The target was a DUF4286 family protein from Nocardia.

Target sequence: MAQRLLVFATPRAGAEEEYEKWYSEVHIPEMLEIPGVVSAEWHRLVRGGPDDESHLSVFVLAADAEATAVLGELRARSTDGRMTMSPAVDPTHTKITVYEAL

Starting nanobody (VHH) binder, numbered sequentially along its chain: QWQLVESGGGLVQAGGSLRLSCTASGFTFSIYYMGWYRQTAGNEREWVAFIGYGGRPQYADSVKGRFTISRDNAKNTVYLQMNSLKPEDTAVYYCAAFRIPYGPDDTELLEYWGQGTPVTVSS

This is the structural model for those sequences.
Amino acid sequence: MAQRLLVFATPRAGAEEEYEKWYSEVHIPEMLEIPGVVSAEWHRLVRGGPDDESHLSVFVLAADAEATAVLGELRARSTDGRMTMSPAVDPTHTKITVYEAL
Amino acid sequence: QWQLVESGGGLVQAGGSLRLSCTASGFTFSIYYMGWYRQTAGNEREWVAFIGYGGRPQYADSVKGRFTISRDNAKNTVYLQMNSLKPEDTAVYYCAAFRIPYGPDDTELLEYWGQGTPVTVSS
Repeated sequence: MAQRLLVFATPRAGAEEEYEKWYSEVHIPEMLEIPGVVSAEWHRLVRGGPDDESHLSVFVLAADAEATAVLGELRARSTDGRMTMSPAVDPTHTKITVYEAL
Repeated sequence: QWQLVESGGGLVQAGGSLRLSCTASGFTFSIYYMGWYRQTAGNEREWVAFIGYGGRPQYADSVKGRFTISRDNAKNTVYLQMNSLKPEDTAVYYCAAFRIPYGPDDTELLEYWGQGTPVTVSS
């Protein structure tokens, strides 16, 4: 049963264009290189409240992939430079969650 | 009890150089991306440079080729070498540390900010 990694995020104020360019051109491709990450779809919030984040990305994991292993690999690649970080990222408005189909 | 303390700012002539330092204490320095930001009066903070623990340095276009970021994990210190300074580099420079929460058991703060060190570049 495939799990999905959901990333809710709002970039730093004034950095939205920089964030969106980095996310689509750099970050998603690098995420797709992680073993077990099958596909990605990226969204902007159209309707919500002040507590909702402005962006959502959904990464579909392979049926035999474990989300904890994918997250561990993401952390390792971020630490050793295989993941490119953007100054537009606001860590206080970034939430990484795991969902699975019922 | 955490601290980020910037030093090395001051007044310098255009074309000159300065080296900024930022020393961290009270948190696990090695798991944070370190960066420099700058701010002029009435404007938002502008990113200048980042460096990860094992990652490649990154720079804003306005400073590429003139500024170099580096870190010494044994001294819990990050540096910004600023060469070929221009009057538009005049700002208060802030050291920052941040990390992304990759798991539910991460308990350290997501970001820390220093108090800033002023840099003035005279023409």

All structures and binding outcomes described here came from computation, not from experiment.

The first variant carried the binder mutations p.Tyr33Pro/p.Tyr102Val. Tyr33 in CDR1 had hydrogen-bonded to the backbone of target Ser78 and lain against Ser78 and Met85, while Tyr102 in CDR3 had contacted target Leu74, Arg75 and Ile96 and hydrogen-bonded to Ser78. Predicted affinity decreased sharply, and the starting design was kept. No reliable binding pose emerged, possibly because both positions lost an aromatic ring and its hydroxyl.

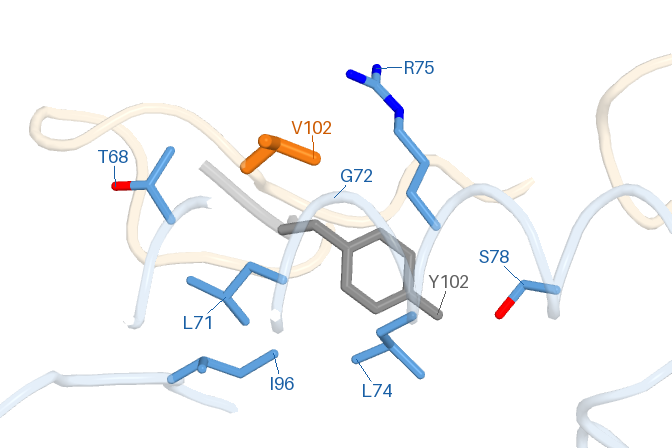
Binder mutation p.Tyr102Val is shown with the old side chain in gray, the new one in orange and target residues, including Leu74, Arg75, Ser78 and Ile96, in blue. Dashes in these pictures mark polar contacts in a single prediction; the text goes by what most predictions agree on, which may be fewer bonds.

In p.Tyr33Gly/p.Leu110Val, the same CDR1 tyrosine was replaced along with CDR3 Leu110, which had rested on target Pro91 and Thr92. The variant underperformed the starting design in silico by a wide margin. Its position on the target was uncertain, but glycine would presumably leave target Ser78 and Met85 less covered.

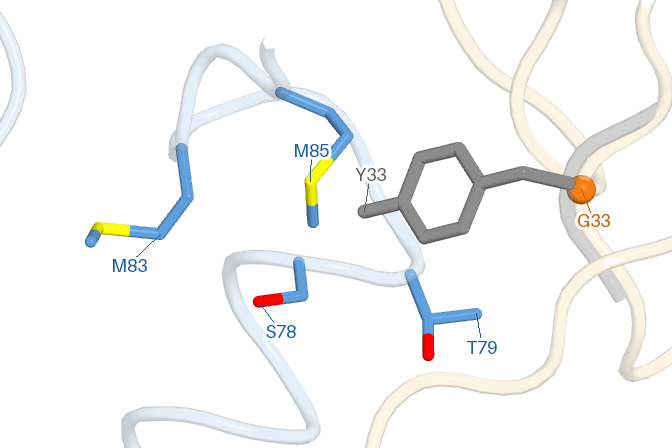
Mutation p.Tyr33Gly is overlaid on the earlier pose beside target Ser78 and Met85.

The pair p.Tyr33Asn/p.Phe98Ser altered two binder rings that met target Met85, with Phe98 in CDR3 also reaching target Pro91. It was predicted to diminish binding greatly and was dropped. No dependable complex was obtained, and small polar side chains were probably poor substitutes against these nonpolar partners.

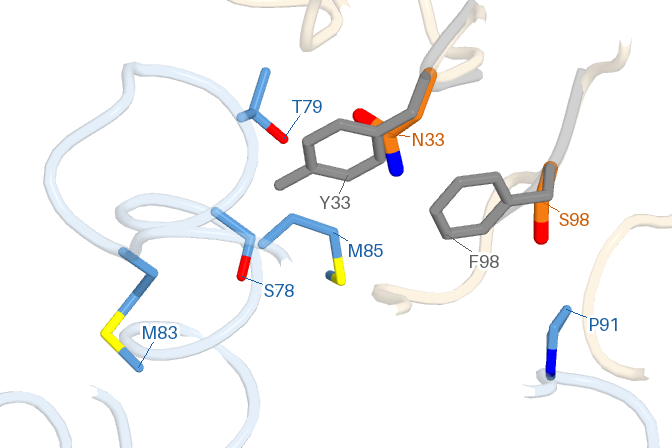
Mutations p.Tyr33Asn/p.Phe98Ser are overlaid on the earlier pose near target Ser78, Met85 and Pro91.

Variant p.Tyr53Gly/p.Phe98Leu/p.Ile100Tyr changed CDR2 Tyr53, which had leaned on target Thr79, together with Phe98 and Ile100, both neighbors of target Met85. Predicted affinity increased, making this the best design so far. Gly53 formed a backbone-to-backbone hydrogen bond with target Thr79, Leu98 retained target Pro91, and Tyr100 grazed target Trp22, His27, Met85 and Thr94. Binder Tyr33 and Arg56 gained hydrogen bonds to the target's Met83 backbone and Thr84, respectively. Removing the ring at position 53 may have let CDR2 settle closer, although no mutation was tested alone.

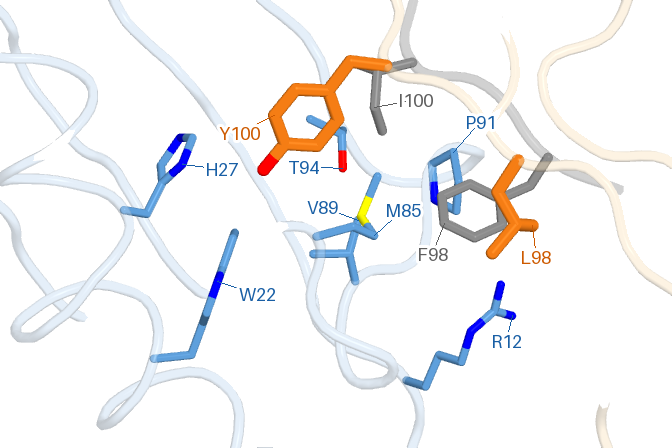
Mutations p.Phe98Leu/p.Ile100Tyr appear with target Trp22, His27, Met85, Pro91 and Thr94.

On that background came p.Tyr33Phe/p.Gln58Tyr/p.Leu110Ile. Tyr33 and CDR2 Gln58 had hydrogen-bonded to the target backbone at Met83 and Met85, respectively, and Leu110 had touched target Pro91. The combination underperformed markedly in silico and yielded no trustworthy pose. Phenylalanine lacks the tyrosine hydroxyl, and position 58 lost its amide, so disrupted hydrogen bonding to this target loop was a plausible cause.

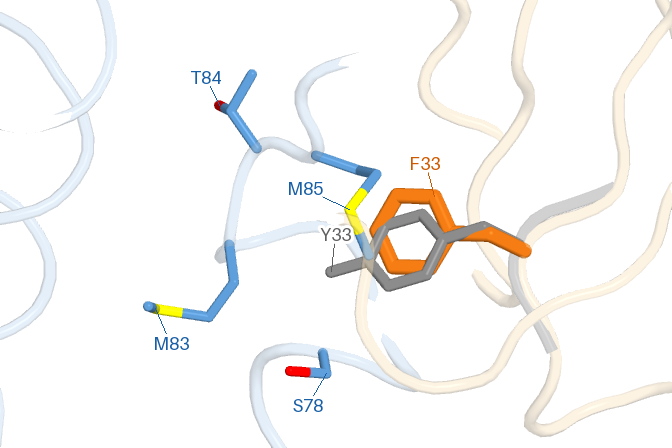
Mutation p.Tyr33Phe is superimposed on the earlier pose next to target Ser78, Met83 and Met85.

Variant p.Gly53Thr/p.Tyr100Trp replaced the glycine bonded to target Thr79 and the tyrosine that skimmed target Trp22, His27, Met85 and Thr94. It was predicted to boost binding, and both mutations were carried forward. Trp100 packed against those same residues and target Val89, while Thr53 hydrogen-bonded to the backbone of target Ser78 and Gly81. Binder framework residue Trp47 gained a hydrogen bond to target Glu18, whereas binder Gly54 lost its bond to target Thr79. The larger indole probably filled a mostly nonpolar recess better than tyrosine had, though Thr53 may also have contributed.

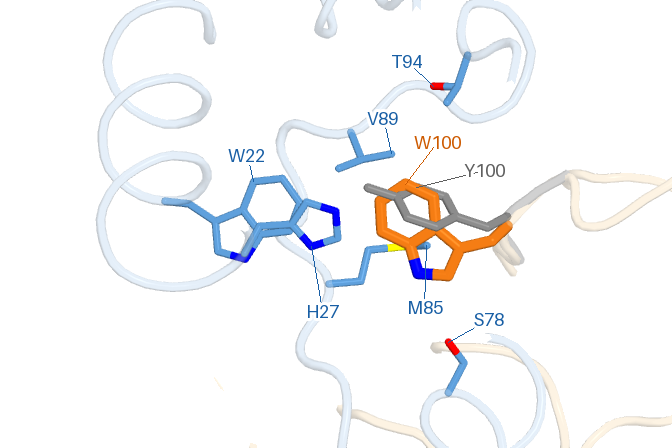
Mutation p.Tyr100Trp is drawn among target Trp22, His27, Met85, Val89 and Thr94.

In p.Phe50Leu/p.Leu98Asp/p.Arg99Lys, the original CDR2 Phe50 had covered target Met85, Ser86 and Pro87. Leu98 had packed against target Met85 and Pro91, which binder Arg99 only brushed. A large decrease in predicted affinity followed, and the binder could not be placed with confidence. A charge at the nonpolar position 98 contact was a likely liability, perhaps compounded by the smaller side chain at 50.

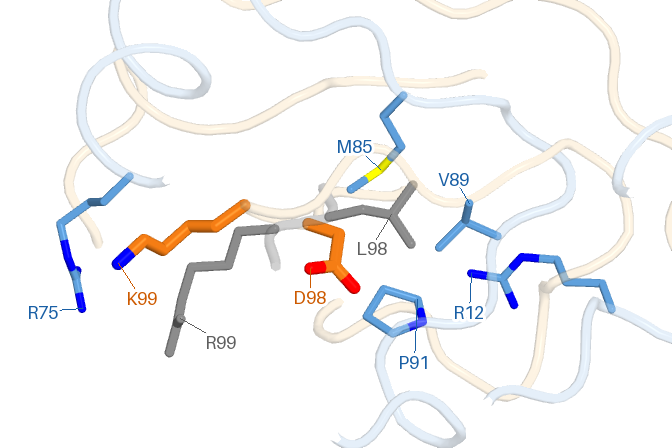
Mutations p.Leu98Asp/p.Arg99Lys are overlaid on the earlier pose with target Met85, Val89 and Pro91.

The CDR3 pair p.Pro101Gln/p.Tyr102Ser removed a proline lying on target Thr94 and Ile96 and a tyrosine engaging target Leu74, Arg75 and Ser78. This variant underperformed the best design so far in silico. Both new residues made only glancing contact with target Arg75, and despite some gains elsewhere, binder Trp100 lost its packing with target Trp22, His27 and Val89. The rigid proline and adjacent ring may therefore have helped seat the tryptophan.

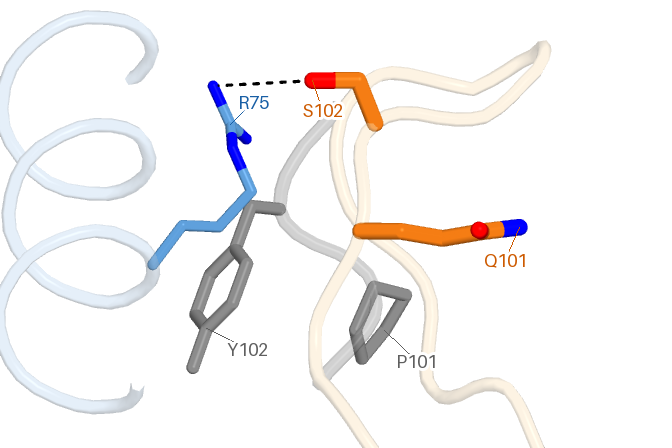
Mutations p.Pro101Gln/p.Tyr102Ser are shown near target Arg75, with the old binder superimposed on the new pose.

With p.Tyr33Ile/p.Phe50Leu, aliphatic residues replaced two binder rings bordering target Met85. Predicted affinity decreased steeply. Ile33 still met target Met85 but could not hydrogen-bond to Met83, and Leu50 kept only target Pro87. A salt bridge from binder Asp106 to target Arg75 also disappeared. Hydrophobicity alone seemed insufficient at one or both positions.

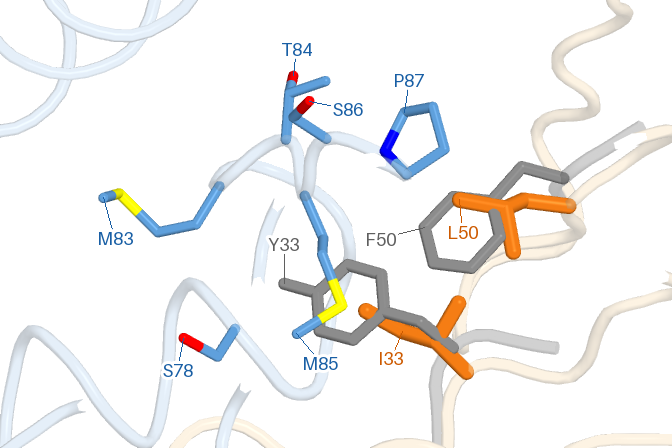
Mutations p.Tyr33Ile/p.Phe50Leu appear alongside target Met83, Met85, Ser86 and Pro87.

Variant p.Tyr33Leu/p.Gly54Asp/p.Tyr102Ile exchanged the tyrosines hydrogen-bonded to target Met83 and Ser78, plus a CDR2 glycine just within reach of target Gly81. It was predicted to diminish binding substantially. The pose shifted and both hydrogen bonds vanished, leaving Leu33 on target Met85 and Ile102 on target Arg75. Asp54 sat against target Asp80, where repulsion between like charges may have added to the cost.

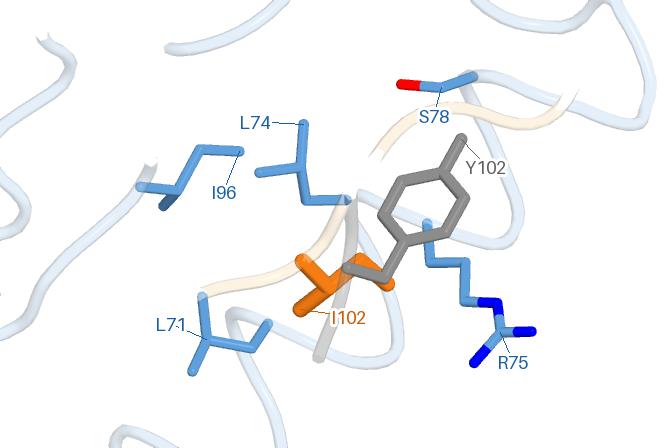
Mutation p.Tyr102Ile is drawn with target Leu74, Arg75, Ser78 and Ile96.

Next, p.Gly54Ala/p.Arg99Ser/p.Glu111Asp changed two lightly engaged residues and CDR3 Glu111, which had formed a salt bridge with target Arg12, touched Thr92 and lain near Asp90. The variant underperformed heavily in silico, with no well-defined pose. The shorter aspartate might have reached target Arg12 less easily, but there were no reliable contacts to support that explanation.

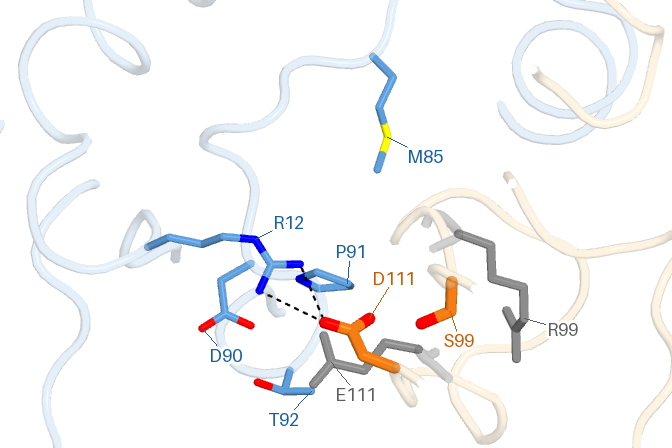
Mutations p.Arg99Ser/p.Glu111Asp are shown with target Arg12, Asp90, Pro91 and Thr92.

In p.Gly52Ser/p.Thr53Gly, the CDR2 glycine had lacked a consistent partner, while the threonine had bonded to the backbone of target Ser78 and Gly81. The variant outperformed the best design so far in silico and took its place. Ser52 lightly touched the target from Ser78 to Gly81, binder Gly53 and Gly54 regained their backbone bonds with target Thr79, and binder Tyr33 gained a hydrogen bond and packing with target Ser78. A closer fit here apparently outweighed losing the links from binder Trp47 and Asp106 to target Glu18 and Arg75, although the mutations' effects were not separated.

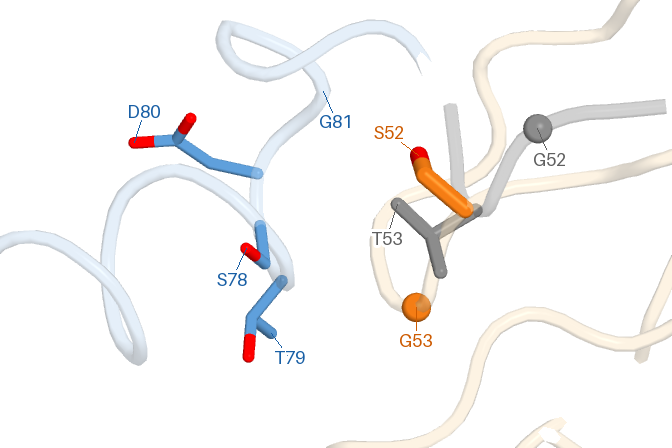
Mutations p.Gly52Ser/p.Thr53Gly appear beside target Ser78, Thr79, Asp80 and Gly81.

Variant p.Gly53Tyr/p.Leu110Lys then replaced a glycine bonded to target Thr79 and the leucine on target Pro91. Predicted affinity decreased greatly. Tyr53 packed against target Ser78 and Thr79 without the backbone bond, and binder Tyr33 and Arg56 lost their hydrogen bonds to target Ser78 and Thr84. Lys110 contacted target Pro91 and Thr92 and bonded to the Thr94 backbone. Bulk at position 53 may have displaced CDR2, though partly burying the lysine could also have been costly.

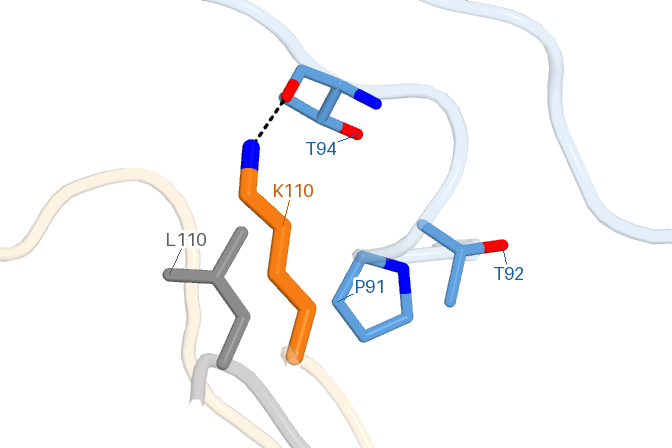
Mutation p.Leu110Lys is shown next to target Pro91, Thr92 and Thr94.

The set p.Ser52Arg/p.Arg99His/p.Tyr102Trp altered two residues with marginal contacts and the tyrosine resting on target Leu74 and Arg75. It was predicted to diminish binding severely, and no credible complex formed. Crowding from the larger residues at 52 and 102 was one possible reason.

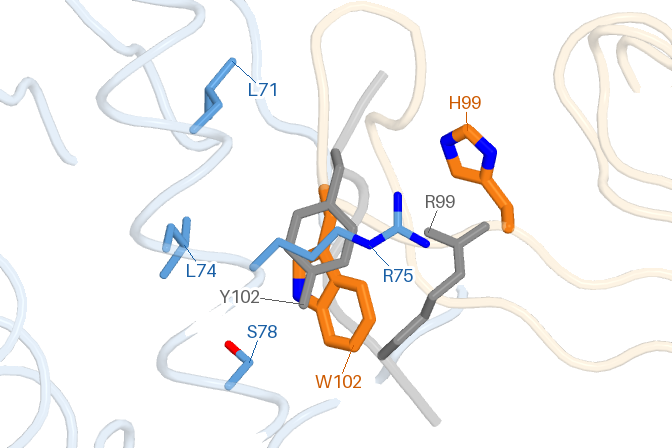
Mutations p.Arg99His/p.Tyr102Trp are drawn with target Leu71, Leu74, Arg75 and Ser78.

Variant p.Phe50Val/p.Gly53Glu/p.Leu110Phe affected the binder's contacts with target Met85 through Pro87, Thr79 and Pro91, respectively. In silico it underperformed by a large margin, leaving the binding geometry unresolved. Valine was perhaps too short to span the target loop, and glutamate may have brought unfavorable charge toward target Asp80.

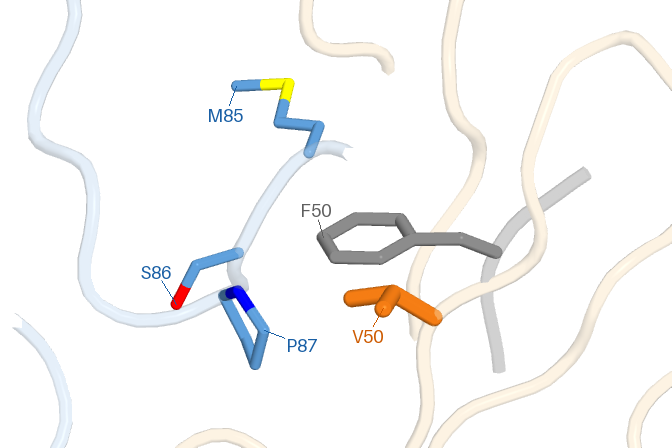
Mutation p.Phe50Val appears with target Met85, Ser86 and Pro87.

Within CDR2, p.Phe50Arg/p.Ser52Ile/p.Gly53Asp replaced the ring over target Met85 through Pro87 and two small residues facing target Thr79. Predicted affinity decreased drastically, and the binder found no convincing placement. Added charge and bulk probably suited neither the nonpolar packing nor the close backbone approach.

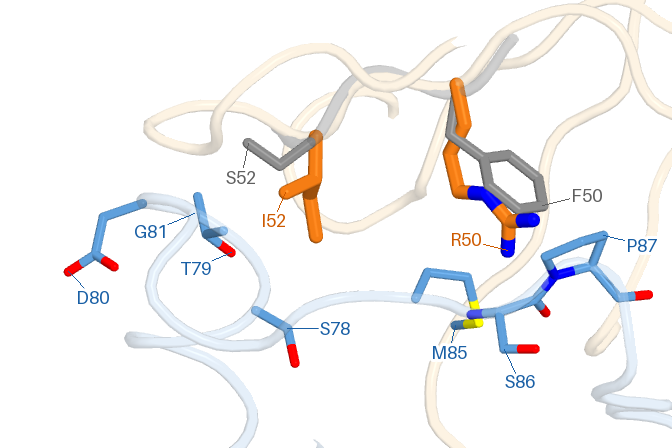
Mutations p.Phe50Arg/p.Ser52Ile are overlaid on the earlier pose near target Thr79, Asp80, Met85 and Pro87.

Before p.Ile31Ser/p.Gly54Thr/p.Arg99Leu, CDR1 Ile31 had lain against target Arg75, Gly54 had bonded to target Thr79, and Arg99 had skimmed target Pro91. These mutations were predicted to diminish binding strongly. Ser31 only grazed target Thr79, and Leu99 remained peripheral. Thr54 kept the backbone bond and packed against target Thr79 and Asp80, but binder Tyr33 lost its hold on target Ser78, and binder Arg56 its bond to target Thr84. The branched threonine may have unsettled these neighbors, although the lost isoleucine could matter as much.

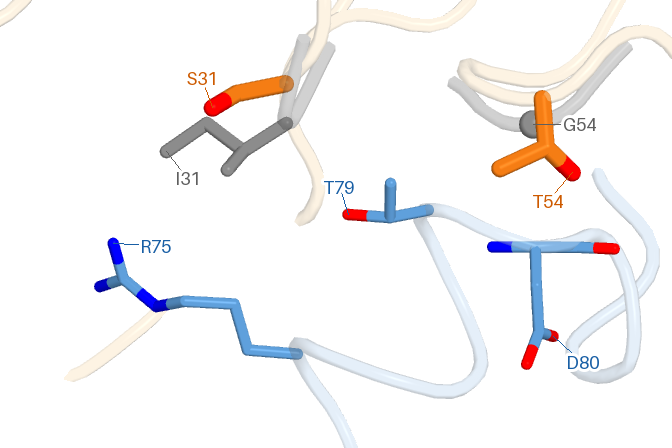
Mutations p.Ile31Ser/p.Gly54Thr are shown beside target Arg75, Thr79 and Asp80.

Variant p.Tyr33Met/p.Glu111Leu replaced the tyrosine hydrogen-bonded to target Ser78 and Met83 and the glutamate paired with target Arg12. It greatly underperformed the best design so far in silico. Met33 retained only target Met85 and Leu111 only target Pro91. Binder Trp100 gained target Ile96 but lost Trp22 and Val89. New contacts elsewhere in CDR3 seemingly could not offset the missing polar interactions and altered tryptophan packing.

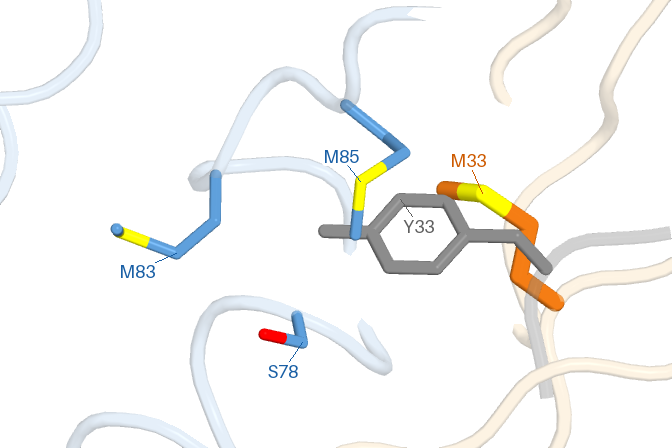
Mutation p.Tyr33Met is drawn with target Ser78, Met83 and Met85.

The best design overall carried p.Gly52Ser/p.Tyr53Gly/p.Phe98Leu/p.Ile100Trp relative to the start, which it far outperformed in silico, and its interface was modelled with confidence.

Final sequence: QWQLVESGGGLVQAGGSLRLSCTASGFTFSIYYMGWYRQTAGNEREWVAFISGGGRPQYADSVKGRFTISRDNAKNTVYLQMNSLKPEDTAVYYCAALRWPYGPDDTELLEYWGQGTPVTVSS

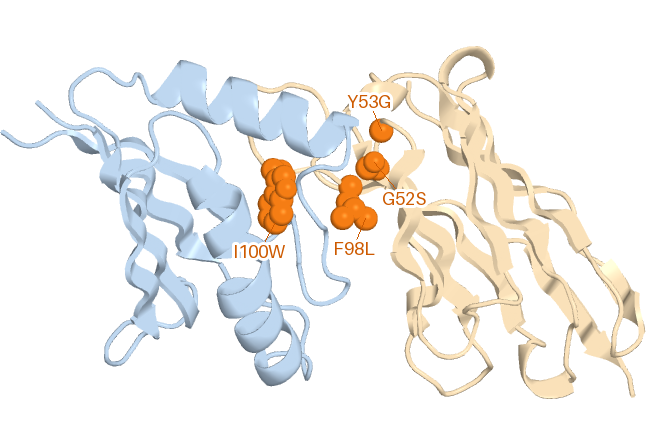
The whole final complex is shown with the target in pale blue, the binder in pale orange and side chains that differ from the start as orange spheres.

Taken together, the predictions favored a binder that surrounded target Met85 with aromatic and nonpolar side chains: tyrosine at 33, phenylalanine at 50, leucine at 98 and tryptophan at 100, which extended toward target Trp22, His27 and Val89. Binder Pro101 and Tyr102 continued this surface over target Thr94, Ile96, Leu74 and Arg75, while binder Leu110 covered target Pro91. The favored polar anchors were the binder's Tyr33 hydroxyl at target Ser78 and Met83, its Arg56 and Gln58 along the target loop from Gly81 to Met85, and its Glu111 opposite target Arg12. Small, uncharged residues were preferred at binder positions 52 to 54, where serine followed by two glycines accompanied backbone bonding to target Thr79.

The predictions argued against replacing binder Tyr33, Phe50, Tyr102 or Glu111, against bulky or acidic residues facing target Thr79 and Asp80, and against polar residues at binder position 98. Because every variant combined mutations, these preferences remained inferences from recurring patterns rather than isolated effects.